# Swapping side chains on a nanobody against a DjlA domain protein

An arginine stands among the leucines on a helical face of our target, offering a positive charge on a largely oily surface. The target is a co-chaperone DjlA N-terminal domain-containing protein from Myxococcota, and the binder is a nanobody. All structures and shifts in binding here come from computation, not experiment.

Target sequence: MHEQDKAILQSLVSVAWADGAFEQREREMLEALIESFGASEEDAVEIRTYADKERTLEDIPLTELSADDRRLLIQHAVVLSWVDGVQHEKEIQFLERLREQLNIPEDEAKSLIEVANHRAKNLLKLLEEEAAKE

Starting nanobody: QVQLVESGGGLVQPGGSLRLSCVDSRSVSPLIDRNWYRQAPGKERELVAALLLFNITNYADSVKGRFTISRDNAKNTVYLQMRDLKPEDTAVYYCNLEGYNLEDEPPWGQGTQVTVSS

Co-folded model of the target and the binder:
Amino acid sequence: MHEQDKAILQSLVSVAWADGAFEQREREMLEALIESFGASEEDAVEIRTYADKERTLEDIPLTELSADDRRLLIQHAVVLSWVDGVQHEKEIQFLERLREQLNIPEDEAKSLIEVANHRAKNLLKLLEEEAAKE
Amino acid sequence: QVQLVESGGGLVQPGGSLRLSCVDSRSVSPLIDRNWYRQAPGKERELVAALLLFNITNYADSVKGRFTISRDNAKNTVYLQMRDLKPEDTAVYYCNLEGYNLEDEPPWGQGTQVTVSS
Repeated sequence: MHEQDKAILQSLVSVAWADGAFEQREREMLEALIESFGASEEDAVEIRTYADKERTLEDIPLTELSADDRRLLIQHAVVLSWVDGVQHEKEIQFLERLREQLNIPEDEAKSLIEVANHRAKNLLKLLEEEAAKE
Repeated sequence: QVQLVESGGGLVQPGGSLRLSCVDSRSVSPLIDRNWYRQAPGKERELVAALLLFNITNYADSVKGRFTISRDNAKNTVYLQMRDLKPEDTAVYYCNLEGYNLEDEPPWGQGTQVTVSS
């Protein structure tokens, strides 16, 4: 796994902790992401160990994230914010704090968040369709 | 700039199998959705398969059960395994990335031709 990919995963862990408790759902999502990145067992252990400690937005390794990485990060933070299929006001306020931390201009962030909301709703729809089959 | 190169197409008989590959010229985050589209002559480009966040897959009804999307991140490659191919699967197949920034959407590649003919 590239060091940039590791920084992205660690950033997502920090986002998940900062948005609330790191619950079972977030842990399952993290495992799916570790698998998606094709992490070696050594890298996977490192990421899980990182996730075992409470994290804040200040833990995000900004110097390891490109401008494109930061934009991807906020989009995936939007997806994560749709816990239980509903986006609450506290998650919207959290995304604004994240935007500021990542130094993304407000107008650009608005566009990215809009696209990410559509992606999140599509993912929820697909998950509901899969559940309806059984 | 992202460059996507499709390969693995060819001429095959009905019931045959092919595996398409899509190589991204740069390391692209697994957080970006990966899609396969196809376009038959005189038809609009249609989504065939998608590999979404959390390894969720989505398939067109016409290929469900016959096609499988997968990835190998070490090689920056996405695969489309096609089985039980039918004449209606004849098309140029394209890969595409979704979830990329709105102003810098990746261009379409040249695609790879799949022809199913007896």

Numbering runs sequentially along each chain, without an antibody scheme. In CDR1, binder P30, L31 and I32 cover a patch that includes target L12, F37 and L72, while binder D33 forms a salt bridge with that arginine, target R119. CDR2 reaches from target M29 to L127, and CDR3 touches target S111 and V115.

Each round is built on and compared with the template, the best design so far.

## Round 1: L52I

Binder L52, in CDR2, rests against target L123. What happens when its isomer, isoleucine, takes over?

Prediction: The variant is predicted to bind worse, and the template stays. The model cannot place it reliably, so its contacts are unknown. Branching next to the backbone may fit poorly here.

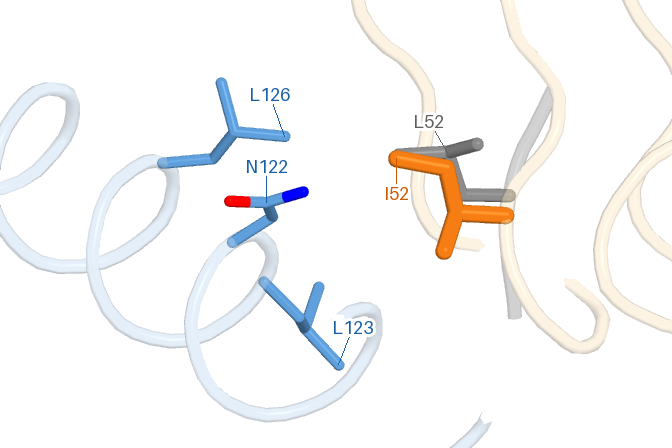
L52I beside target N122, L123 and L126, with the old side chain gray, the new one orange and target residues blue. Each close-up shows one of several predicted models, with close polar atoms joined by dashes; the description keeps to bonds found in a majority of the models.

## Round 2: N58T

Binder N58, also in CDR2, lies against target L126. How does threonine compare?

Prediction: Predicted binding is essentially unchanged, and the swap is not kept. T58 still meets target L126, suggesting that either small polar side chain can supply this contact.

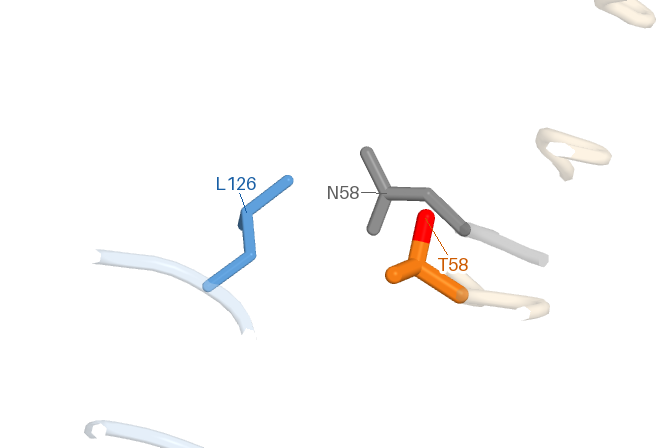
N58T next to target L126.

## Round 3: N55H

In CDR2, binder N55 hydrogen-bonds to target S36. What does histidine do in its place?

Prediction: By the model, the variant is about as likely to bind, so the template stands. H55 only grazes target A32, E35 and S36, and binder D104 now sits near the like-charged target D68. The lost hydrogen bond seems to have been worth little.

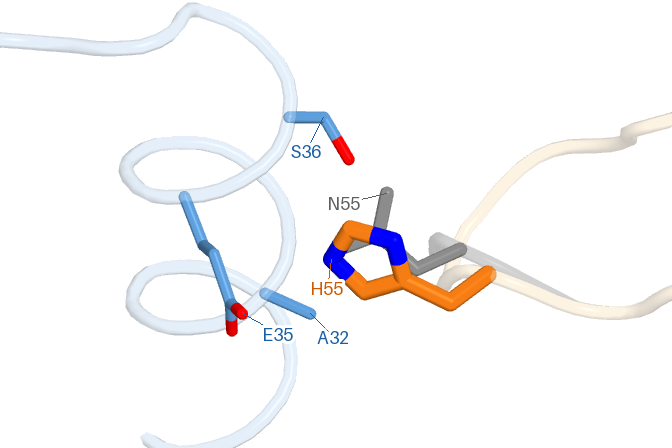
N55H with target A32, E35 and S36.

## Round 4: L52F

What if binder L52, the CDR2 neighbor of target L123, becomes an aromatic phenylalanine?

Prediction: Predicted affinity holds roughly level, and the template keeps its leucine. The ring leans on target L126 instead of L123, perhaps trading one hydrophobic contact for an equivalent one.

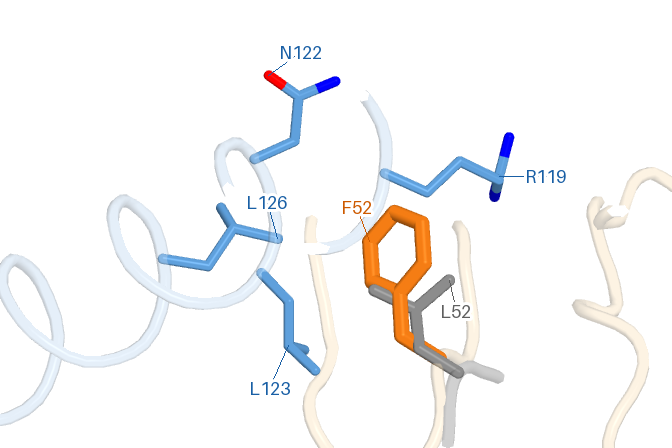
L52F with target R119, N122, L123 and L126.

## Round 5: L52F/N58D

Binder L52 and N58 touch target L123 and L126, respectively. What comes of pairing phenylalanine at 52 with aspartate at 58?

Prediction: Predicted binding is improved, and this pair enters the template. F52 now spans both target leucines, while D58 stays against target L126. Since L52F alone is neutral, aspartate makes the difference in this setting, possibly by helping the ring settle. Whether it would help without F52 is untested.

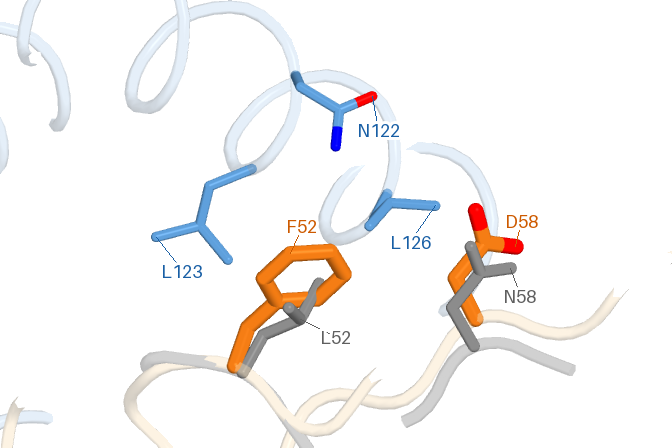
L52F/N58D with target N122, L123 and L126.

## Round 6: D33E/N55M

Binder D33, in CDR1, pairs with target R119, and binder N55 hydrogen-bonds to target S36. How do a longer acid and a methionine fare?

Prediction: Predicted affinity falls sharply, and both swaps are dropped. No dependable pose emerges. Glutamate's extra carbon may upset the salt bridge, but methionine also removes a polar group, and the two effects cannot be separated.

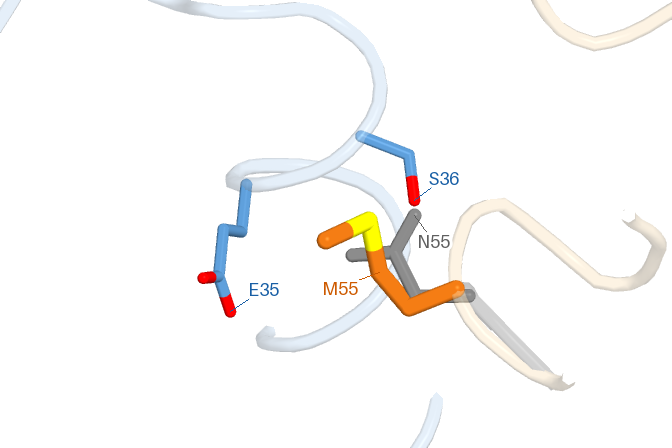
N55M near target E35 and S36, with the variant laid onto the earlier design's pose.

## Round 7: D58V

Binder D58 sits against the hydrophobic target L126. What follows if it becomes valine?

Prediction: The nanobody is less likely to bind, by the model, so D58 stays. The variant's placement is uncertain. Despite the neighboring leucine, this position may be partly exposed to water and prefer a polar group.

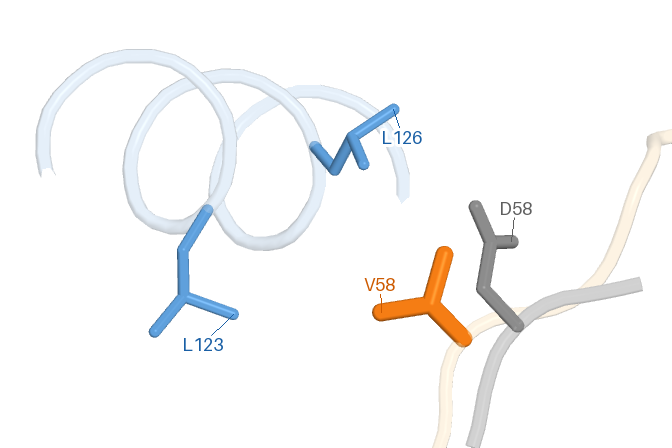
D58V beside target L123 and L126.

## Round 8: S29K/D58T

Binder S29, in CDR1, brushes target I8 and L72, while binder D58 meets target L126. What is the effect of lysine at 29 with threonine at 58?

Prediction: Predicted binding is reduced, and neither swap is kept. There is no trustworthy structure to inspect. Threonine only matches asparagine in round 2, so giving up aspartate could explain the drop, though the lysine may contribute.

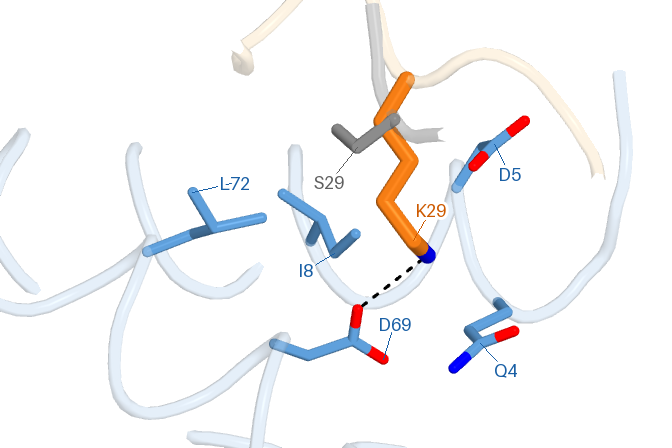
S29K among target Q4, D5, I8, D69 and L72.

## Round 9: D58L

Leucine resembles aspartate in shape but has no charge. How does it serve in place of binder D58, against target L126?

Prediction: This variant is predicted to bind worse, leaving the template as it is. The model settles on no clear pose. Together with valine, the result suggests that the carboxylate offers something that hydrophobic bulk does not.

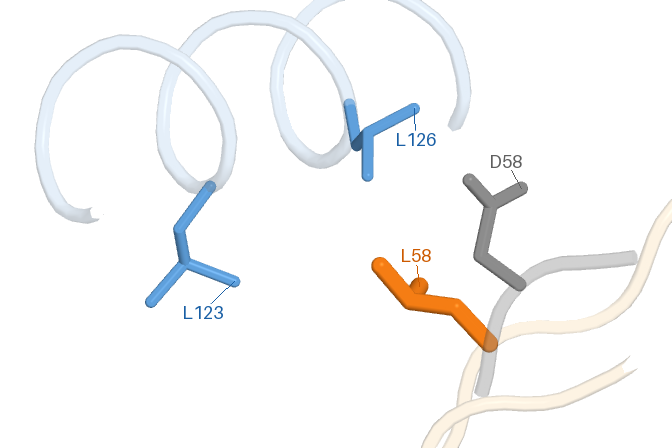
D58L beside target L123 and L126.

## Round 10: P30T/D58L

Binder P30, in CDR1, presses on target F37, and binder D58 on target L126. What happens with threonine at 30 and leucine at 58?

Prediction: By the model, the pair is far less likely to bind, and it is discarded. Its contacts cannot be read reliably. The drop exceeds that for D58L alone, which implicates P30T, perhaps because proline's rigid ring holds CDR1 in shape.

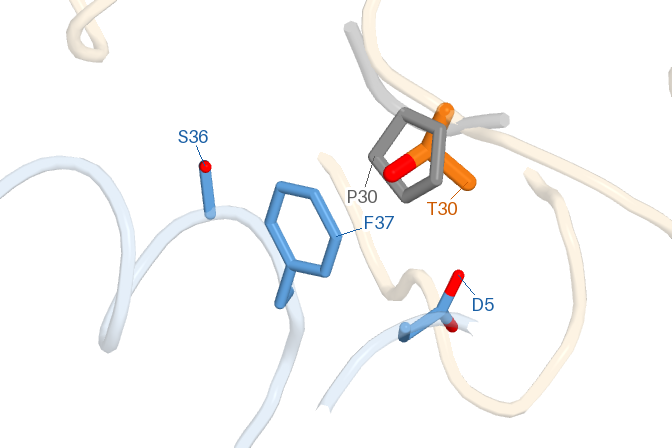
P30T with target D5, S36 and F37.

## Round 11: L53K

Binder L53, in CDR2, nestles against target L33 and H76. How does lysine behave there?

Prediction: Predicted affinity falls, and the swap is set aside. No convincing pose is found. A plausible cause is the cost of burying a long, positive side chain among mostly nonpolar residues, not far from target R119.

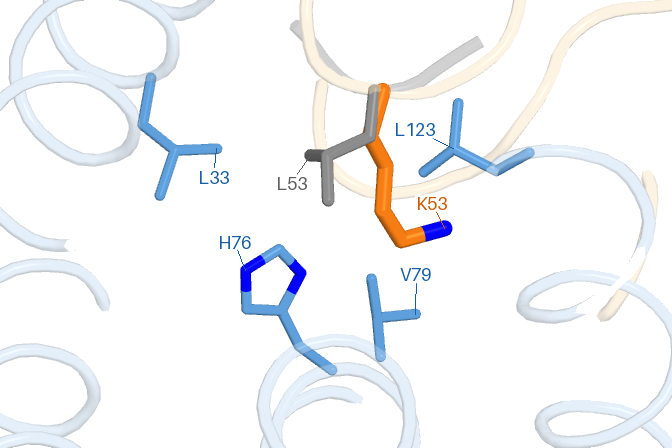
L53K among target L33, H76, V79 and L123.

## Round 12: G99F

Binder G99, in CDR3, makes only glancing contact with target Q75 and R119. What does phenylalanine change?

Prediction: The variant is predicted to bind better and becomes the template. F99 itself only skims target Q75, but contacts appear elsewhere. Binder Y100 gains a backbone hydrogen bond with target Q75, binder N101 meets target V115, and binder L31 reaches target L72. Replacing a flexible glycine probably helps by shaping the loop.

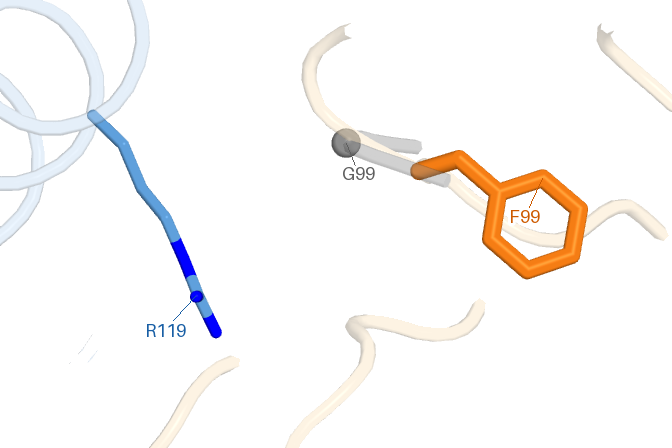
G99F near target R119.

## Round 13: L53T/E105P

Binder L53 touches target L33, H76 and L123, whereas binder E105, in CDR3, has no lasting target contact. What results from threonine at 53 and proline at 105?

Prediction: Predicted affinity rises, and both swaps join the template. T53 hydrogen-bonds to target H76 and lies against both it and target R119, while P105 stays off the interface. Binder F54 gains contact with target H76 and V79, and binder framework residue R71 with target S36. Binder L31 loses its backbone hydrogen bond to target H76.

Small and uncharged, unlike lysine, threonine may satisfy the histidine while leaving room for F54. Proline may stiffen CDR3, however, so neither swap can claim the gain alone.

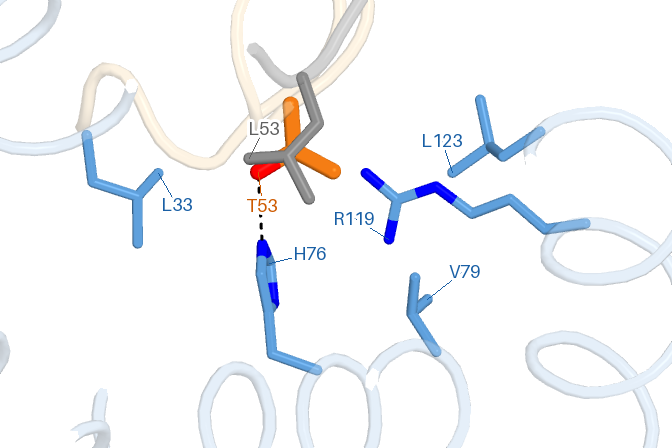
L53T among target L33, H76, V79, R119 and L123.

## Round 14: F99G/N101A

In CDR3, binder F99 skims target Q75, while binder N101 hydrogen-bonds to target S111 and rests on target V115. What if they become glycine and alanine?

Prediction: Predicted binding is reduced, so the template is retained. G99 has no stable target contact, and A101 sits against target R71. Binder L102 loses target R71 and L72, and binder T53 loses target R119. The loop appears to shift, and either swap could be responsible.

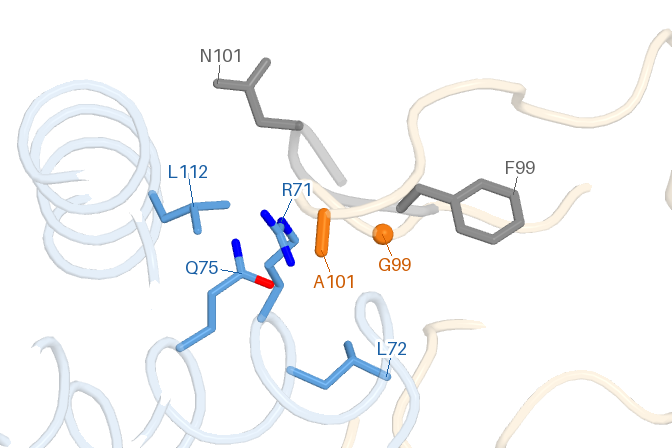
F99G/N101A with target R71, L72, Q75 and L112, the old binder laid onto the new pose.

## Round 15: F99W

Binder F99 has just a light touch on target Q75. How does the larger tryptophan compare?

Prediction: The model makes this variant less likely to bind, and F99 remains. W99 finds no consistent target partner. Binder T53, N101 and L102 lose their packing against target R119, V115 and Q75, respectively. The bigger ring may distort a loop that phenylalanine supports.

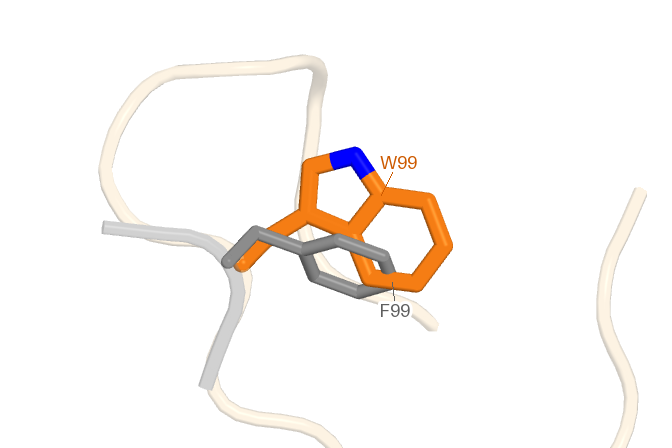
F99W, with no target residue close enough to be drawn.

## The resulting nanobody

The overall best is the round 13 design, L52F/L53T/N58D/G99F/E105P. It is predicted to bind far better than the start, and its interface is modelled with confidence.

Final sequence: QVQLVESGGGLVQPGGSLRLSCVDSRSVSPLIDRNWYRQAPGKERELVAALFTFNITDYADSVKGRFTISRDNAKNTVYLQMRDLKPEDTAVYYCNLEFYNLEDPPPWGQGTQVTVSS

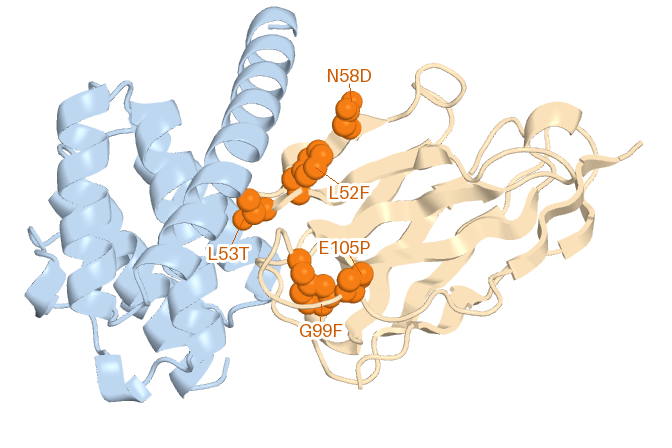
The whole final complex, with the target pale blue, the binder pale orange and side chains that differ from the start as orange spheres.

## What this target wants from a binder

The predictions favor broad hydrophobic contact with a few well-placed polar partners. In CDR1, that means proline at 30 against target F37, aliphatic side chains at 31 and 32 around target L72, and aspartate at 33 opposite target R119. Apart from the proline, this rests mainly on modelled contacts.

In CDR2, they favor phenylalanine at 52 together with aspartate at 58, over target L123 and L126. Threonine at 53, tested only alongside proline at 105, gives target H76 a small hydrogen-bonding partner. Next door, the ring of binder F54 fills the patch formed by target M29, L33, H76, V79 and L80. In CDR3, phenylalanine at 99 seems to position binder Y100, N101 and L102 against target Q75, S111 and V115.

The predictions argue against isoleucine at binder position 52, lysine at 53, valine or leucine at 58, glycine or tryptophan at 99, threonine at 30, and the pairs D33E/N55M and S29K/D58T.